The target is a DNA-binding transcriptional regulator of the MarR family from Micromonosporaceae, and the sequence shown may be one domain of it. The site combines parts of its helices with a strand and an adjoining loop rich in glycine and alanine.

Target sequence: MRGQALFAFVRFWSRRWTGAETQRGRDVMVVEAVHALSGRSRPTSINDVARELGLDQSGVSRMVTRAEQQGFVVRRAAGRIGAASVITNTDAGEELLRQAHAWQDEVLRALTADWPAEDVESLMTLMERLVRAQSGEAGQTQ

The starting design is a helical minibinder of 77 residues: MTVEEFREQLEALSDDDLFEVFENAYVISKQEAEQSDPDSDATKLYKRIAEVHDTGRGSREEKIELIAELYEMYQAQ

Predicted complex (target, then binder):
Amino acid sequence: MRGQALFAFVRFWSRRWTGAETQRGRDVMVVEAVHALSGRSRPTSINDVARELGLDQSGVSRMVTRAEQQGFVVRRAAGRIGAASVITNTDAGEELLRQAHAWQDEVLRALTADWPAEDVESLMTLMERLVRAQSGEAGQTQ
Amino acid sequence: MTVEEFREQLEALSDDDLFEVFENAYVISKQEAEQSDPDSDATKLYKRIAEVHDTGRGSREEKIELIAELYEMYQAQ
Repeated sequence: MRGQALFAFVRFWSRRWTGAETQRGRDVMVVEAVHALSGRSRPTSINDVARELGLDQSGVSRMVTRAEQQGFVVRRAAGRIGAASVITNTDAGEELLRQAHAWQDEVLRALTADWPAEDVESLMTLMERLVRAQSGEAGQTQ
Repeated sequence: MTVEEFREQLEALSDDDLFEVFENAYVISKQEAEQSDPDSDATKLYKRIAEVHDTGRGSREEKIELIAELYEMYQAQ
């Protein structure tokens, strides 16, 4: 059984994935969630971000507020009271995300330095498939 | 729509949906307060909404009342 290997990897890297202070990591989580959701035809709300991160709304609202205070996201009102606000990344937020992704790519390259390129490609494709499945949306829609 | 009709819509929302509506109300109240005198009713309402938003402490009933007050101030007919 190989499930243990997956979670050993996650456990080891969960404290190191951003390399930075815990707060920087939370800002990256918010910006990444907003970025991932931005390809959809509908706007990104707090509930969307919470669902994407698998975290509770109150915690996500504080994370979004903090990221906004740091200039990484903007929260815009929907014009109608009774609708949901919209969250978008700023240029600074997208730059933070690029820097985080660059660091993550460095880690991957170092860990897989001796691997054939096709094996790294296959691993990443399969990991992306796993990430989609964990949302429940891909697994539920068949 | 009347404030009472709007309040009924809020009362029908799930807790998750009410949370989103409150987040939007917070943003609207902040924008309106920025365009208002510091001692205006708009600024006072914003401060009450902001306190609930910033602390994360507010009952469902408190959130509904604050959103309804905002609706009454700006969007009720």

The binder's second helix runs across the site, from target Ser45, Ile46, Asn47 and Gln57 to Arg75 and the loop spanning Ala77 to Ser85. Its first and fourth helices meet that loop around target Ile81. Each step alters the current lead, meaning the best design so far, and is compared with it. All structures and binding effects described here come from a predictive model, not from laboratory measurement.

What happens with leucine in place of Phe6 in the binder's first helix?

Predicted affinity decreases. Phenylalanine rests against target Ile81 and Gly82, whereas leucine makes no lasting contact with the target. Leucine is hydrophobic too, but it probably lacks the ring's reach. Phe6 stays.

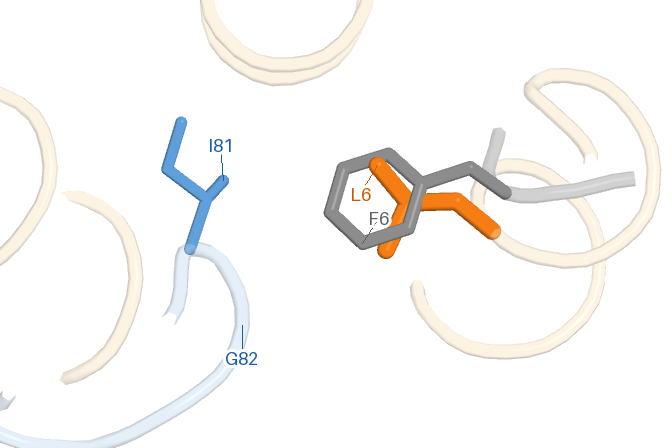
Leucine (orange) in place of binder Phe6 (gray), with target Ile81 and Gly82 in blue. The close-ups each come from a single predicted structure, whose polar contacts are dashed; the text goes by what most predictions agree on, which may be fewer bonds.

How does asparagine fare in place of Gln75 in the binder's fourth helix?

It scores below the current lead. Glutamine hydrogen-bonds to the backbone of target Gly79 and Ile81 and lies against Arg80 and Ile81, while asparagine only grazes Ile81. Binder Phe19 also loses target Ser61, and binder Asn24 loses its packing against target Ala78. An amide on a shorter stem apparently cannot reach the loop.

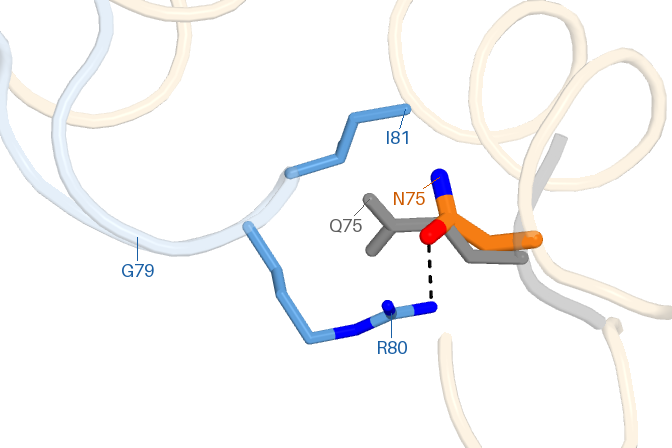
Asparagine in place of binder Gln75, with target Gly79, Arg80 and Ile81.

What if the binder has methionine in place of Gln31 and histidine in place of Leu70?

The pair is expected to reduce affinity sharply. Beforehand, Gln31 in the second helix just brushes target Ala77, and Leu70 in the fourth sits against target Ile81. Afterward, the binder cannot be placed reliably on the target. A polar ring may suit Ile81 poorly, but the effects of the replacements cannot be separated.

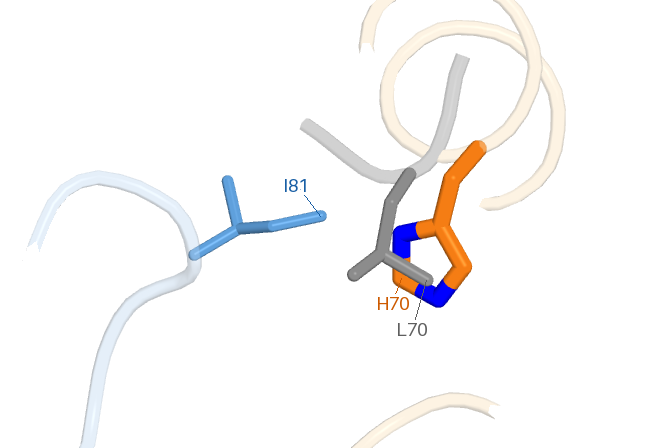
Histidine in place of binder Leu70, with target Ile81.

What does alanine do in place of binder Gln75?

It lowers predicted affinity. A methyl group cannot hydrogen-bond to target Gly79 or Ile81, and only a faint touch on Ile81 remains. As with asparagine, packing on target Ser61 and Ala78 is lost elsewhere.

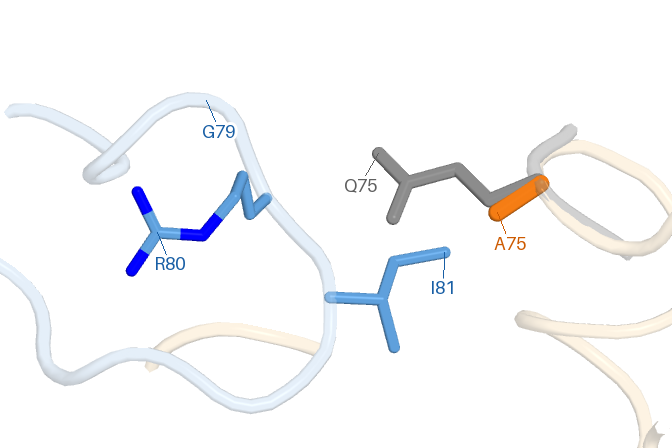
Alanine in place of binder Gln75, with target Gly79, Arg80 and Ile81.

How does the binder respond to glycine in place of Ala12 and glutamate in place of Lys47?

Predicted affinity is essentially unchanged. These positions, in the first and third helices, have no consistent contact with the target before or after, which may be why the added flexibility and reversed charge are tolerated together. The starting design remains the current lead.

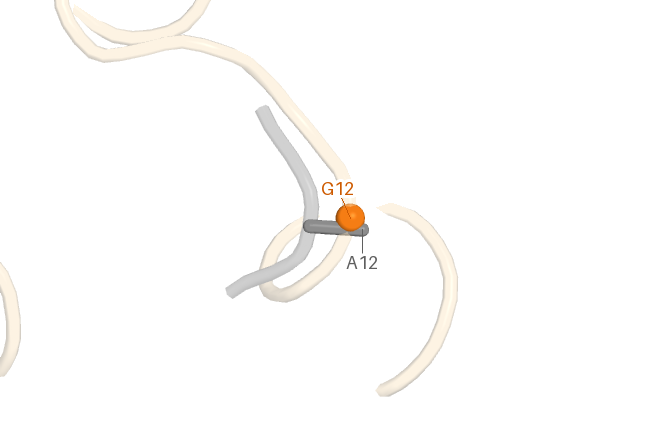
Glycine in place of binder Ala12, with no target residue near enough to be drawn.

What follows from methionine in place of Leu13 and alanine in place of Val21 in the binder?

This design scores above the current lead, and both replacements are carried forward. Met13, in the loop before the second helix, reaches target Gly82, where leucine had no stable contact. Ala21 keeps valine's contact with Gly82. Meanwhile, binder Asp16 loses its backbone hydrogen bond to target Gln57, and binder Phe19 loses target Ser61. A smaller residue at 21 and a longer one at 13 may fit the target loop more closely, though neither can be credited alone.

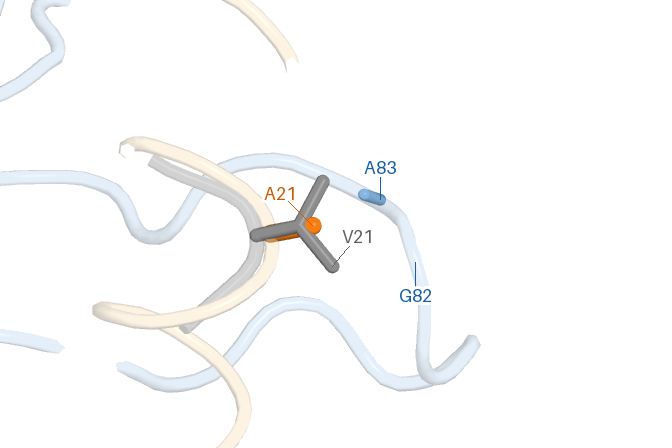
Alanine in place of binder Val21, with target Gly82 and Ala83.

What is the effect of aspartate in place of Asn24 in the binder's second helix?

It is expected to reduce affinity. Asparagine hydrogen-bonds to the backbone of target Ala78, Arg80 and Ala83. Aspartate keeps the bond to Ala78 and adds Ser85 but gives up the others, and binder Met13 loses target Gly82. The loop probably favors an amide, which can donate hydrogen bonds as well as accept them.

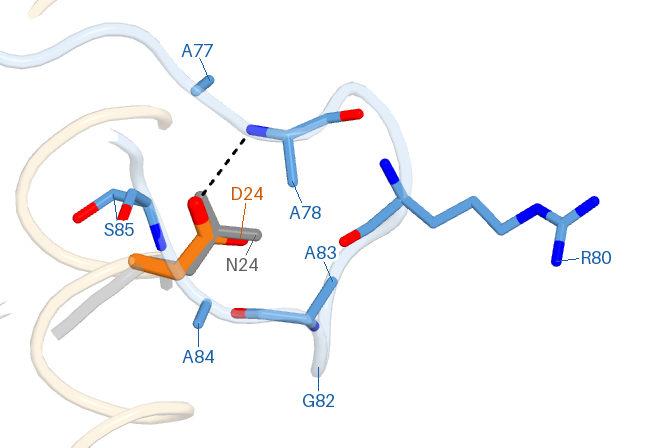
Aspartate in place of binder Asn24, with target residues including Ala78, Arg80, Ala83 and Ser85.

What about leucine in place of Phe19, on the same binder helix?

The result scores below the current lead. The ring spans target Ile46, Gln57 and Ser58, while leucine meets only Gln57. Binder Glu20 gains packing on target Ile46 but loses a hydrogen bond to Asn47, and binder Met13 leaves target Gly82. The smaller covered surface is a likely cause.

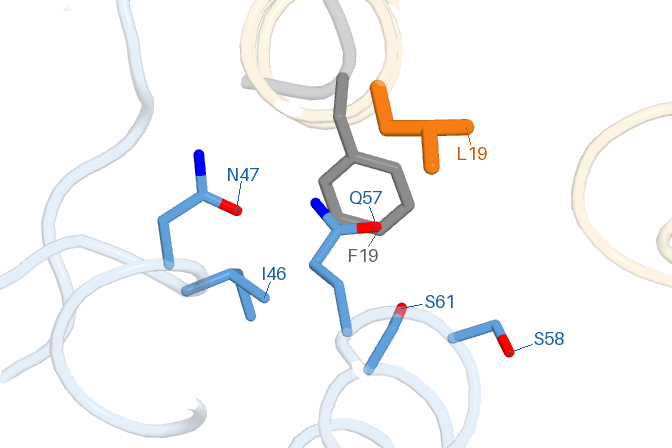
Leucine in place of binder Phe19, with target residues including Ile46, Gln57 and Ser58.

How does glycine do in place of binder Gln75?

Predicted affinity falls. Without a side chain, the position loses its hydrogen bonds to target Gly79 and Ile81 and hardly meets the loop. Binder Asn24 shifts its packing from target Ala78 to Ala77, and binder Met13 loses target Gly82. Glycine may also loosen the helix.

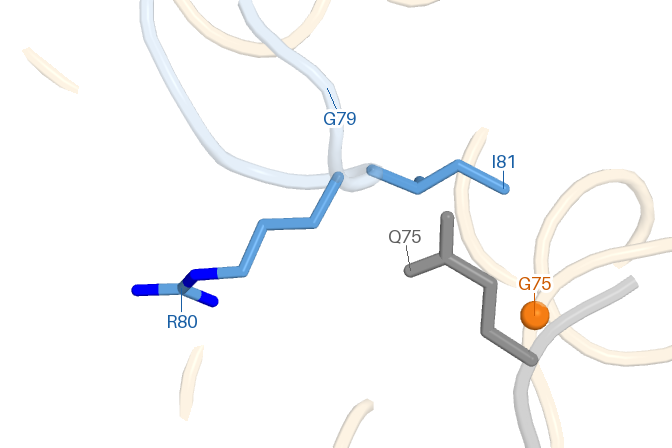
Glycine in place of binder Gln75, with target Gly79, Arg80 and Ile81.

What comes of tyrosine in place of Phe6 together with proline in place of Ala21 in the binder?

This step scores far below the current lead. Phe6 and Ala21 both adjoin target Gly82, and Phe6 also meets Ile81, but the altered binder has no dependable modelled position. Proline could distort the second helix, and tyrosine's hydroxyl could crowd the target loop. Either or both may be responsible.

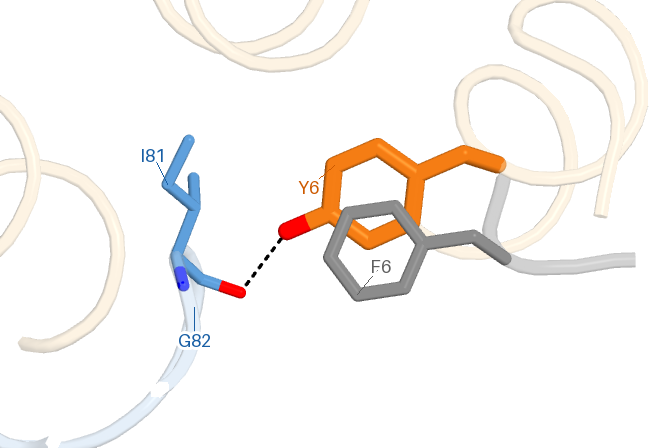
Tyrosine in place of binder Phe6, with target Ile81 and Gly82.

What happens with aspartate in place of Glu20 in the binder's second helix?

Predicted affinity increases, and Asp20 joins the current lead. Like glutamate, it hydrogen-bonds to target Ser45 and to the side chain and backbone of Asn47, and it lies against Asn47 and Ala84. The bond to the backbone of target Ile46 disappears, so the contacts alone do not explain the gain. A shorter side chain may hold the carboxylate in position at less cost in flexibility.

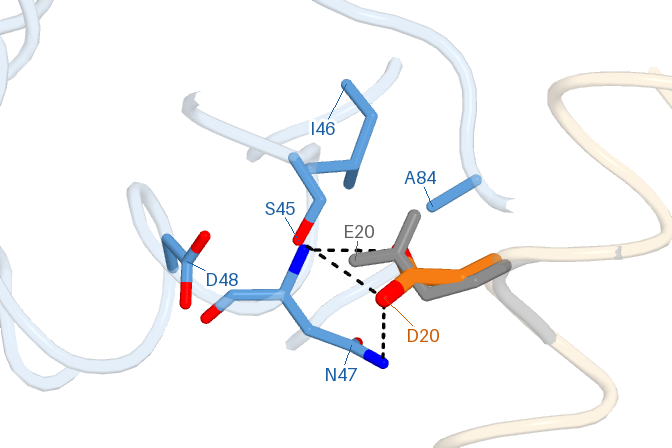
Aspartate in place of binder Glu20, with target residues including Ser45, Ile46, Asn47 and Ala84.

How does valine fare in place of binder Leu70?

It is expected to reduce affinity greatly. Both side chains touch target Ile81, so the contacts leave the drop unexplained. Valine is shorter and less suited to helices, and it might disturb the way the fourth helix sits against the rest of the binder.

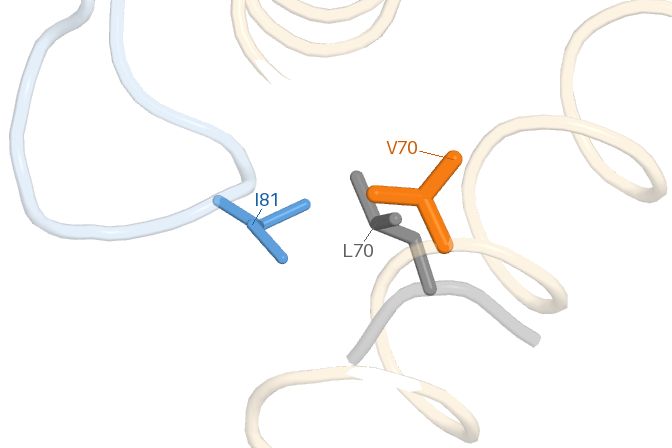
Valine in place of binder Leu70, with target Ile81.

What does glutamine do in place of binder Phe19?

Predicted affinity decreases. Like leucine, glutamine keeps target Gln57 but loses Ile46 and Ser58. Binder Asp16 also loses its hydrogen bond to target Gln57, and binder Met13 its contact with target Gly82. Since a polar and an aliphatic replacement both fall short, the broad ring seems to be what matters.

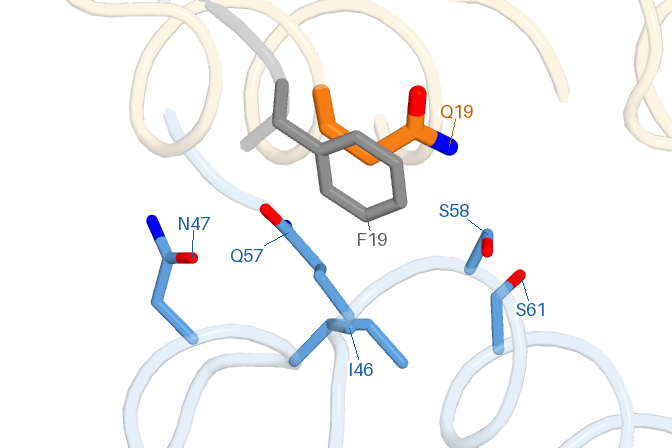
Glutamine in place of binder Phe19, with target residues including Ile46, Gln57 and Ser58.

And glutamine in place of Asp16, early in the binder's second helix?

It scores about level with the current lead and is not kept. The position's backbone still hydrogen-bonds to target Asn47, while the side-chain bond to target Gln57 gives way to a backbone bond and packing. Elsewhere the binder gains contacts with target Ile46 and Arg76, and its Met13 loses target Gly82. Bonding through the backbone may make the side chain less important here.

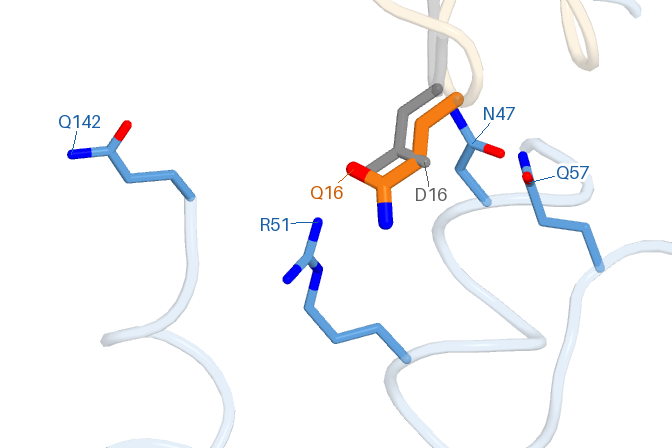
Glutamine in place of binder Asp16, with target residues including Asn47, Arg51 and Gln57.

What is the effect of phenylalanine in place of Glu23, midway along the binder's second helix?

It is expected to reduce affinity. Glutamate touches target Ile46, hydrogen-bonds to Ser61 and forms a salt bridge with Arg75. Phenylalanine lies against the same residues without the polar bonds. Binder Asp16 gains a salt bridge with target Arg51 and binder His53 meets target Ser61, but binder Lys30 comes close to the likewise positive target Arg75. That repulsion, or the ring's bulk, may outweigh the gains.

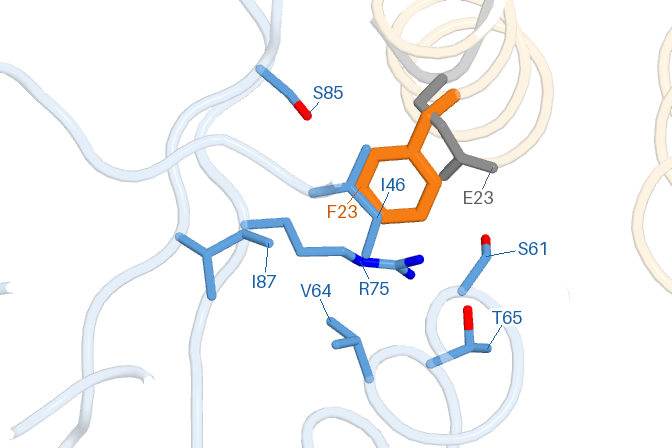
Phenylalanine in place of binder Glu23, with target residues including Ile46, Ser61 and Arg75.

What if the binder has methionine in place of Gln75?

It scores below the current lead. Methionine makes no persistent target contact, so the hydrogen bonds to target Gly79 and Ile81 vanish, and binder Met13 also loses target Gly82. Taken with asparagine, alanine and glycine, this suggests that the position needs both glutamine's length and its polar tip.

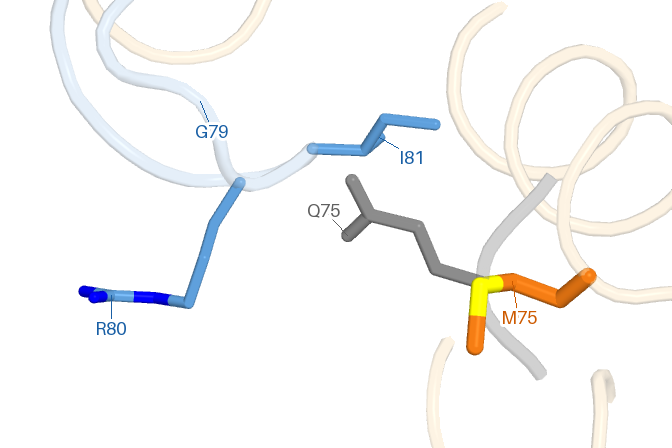
Methionine in place of binder Gln75, with target Gly79, Arg80 and Ile81.

How does valine do in place of binder Glu23?

It is expected to enhance affinity, and this design becomes the current lead. Valine nestles against target Ile46 and Arg75, giving up the salt bridge and the hydrogen bond to Ser61. Binder His53 now meets target Ser61, while binder Met13 slips from target Gly82. Phenylalanine also brings in His53, so that contact alone is an unlikely explanation. More plausibly, a compact hydrophobic group fits here better than a charged chain or a large ring.

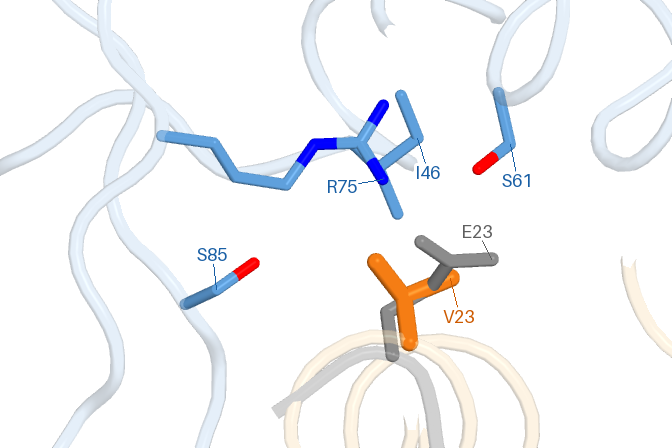
Valine in place of binder Glu23, with target Ile46, Ser61, Arg75 and Ser85.

What follows from glutamine in place of Asp17 in the binder's second helix?

Predicted affinity stays about the same, and Asp17 is retained. Either residue only skims target Asn47, which suggests a peripheral position. Binder Asp20 loses its hydrogen bond to target Ser45 without evident cost.

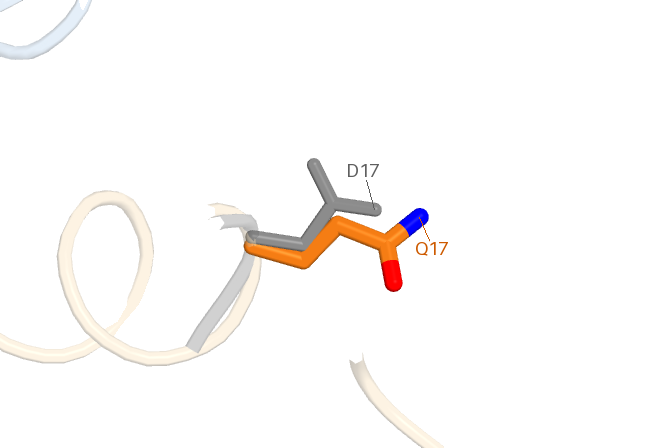
Glutamine in place of binder Asp17, with no target residue near enough to be drawn.

How does the binder respond to glutamine in place of Met13 and serine in place of Asp20?

Predicted affinity decreases steeply. Methionine's faint touch on target Gly82 is gone. Serine makes none of aspartate's hydrogen bonds to target Ser45 and Asn47 and only brushes Ile46, Asn47, Ala83 and Ala84. Farther away, binder Gln75 loses its hold on target Gly79 and Ile81. Removing the carboxylate is a plausible cause, but this step does not isolate it.

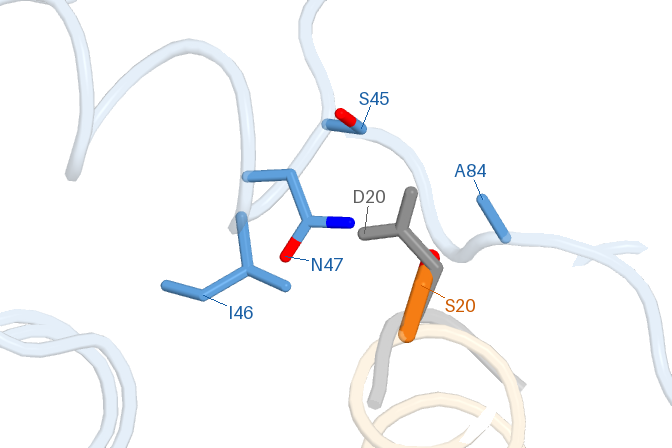
Serine in place of binder Asp20, with target Ser45, Ile46, Asn47 and Ala84.

Which design comes out best overall?

It is the binder with methionine in place of Leu13, aspartate in place of Glu20, alanine in place of Val21 and valine in place of Glu23. It scores far above the starting design, and its interface is predicted with confidence.

Final sequence: MTVEEFREQLEAMSDDDLFDAFVNAYVISKQEAEQSDPDSDATKLYKRIAEVHDTGRGSREEKIELIAELYEMYQAQ

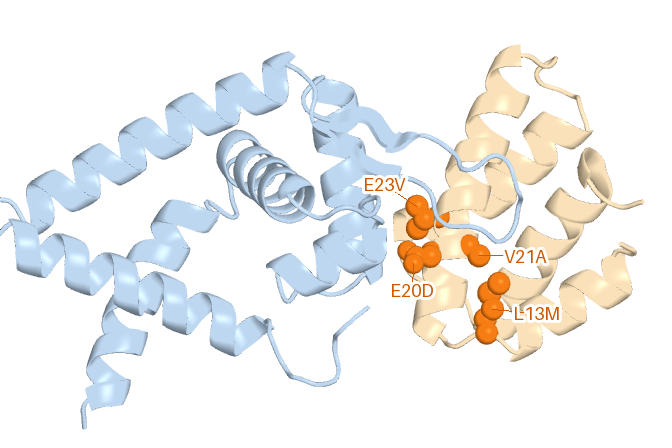
The whole final complex, with the target in pale blue, the binder in pale orange and the side chains that differ from the start as orange spheres.

What does this target want from a binder?

At the target loop, the predictions favor amides that hydrogen-bond to its backbone: asparagine at binder position 24 and glutamine at 75. They also favor large hydrophobic side chains around target Ile81, notably binder Phe6 and Leu70. Binder Ile28 and Tyr71 share that contact but are untested. Near target Gly82, binder Ala21 and Met13 are favored as a pair, although Met13 ends up with little direct contact.

Across the rest of the site, the predictions favor an aromatic ring at binder position 19 over target Ile46, Gln57 and Ser58, a short carboxylate at 20 for target Ser45 and Asn47, and a compact hydrophobic residue at 23 against target Ile46 and Arg75. Binder Val27, on target Arg75 and Ala77, and binder His53, on target Ser61 and Arg62, add untested contacts. Binder positions 16 and 17 tolerate glutamine, and 12 and 47 tolerate the pair tried.

In the binder, the predictions weigh against shortening or removing the amide side chain at 75, an acid at 24, losing the ring at 6 or 19, and adding a ring at 23. The largest predicted losses come from valine at 70 and from the paired replacements that include histidine at 70, proline at 21 or serine at 20.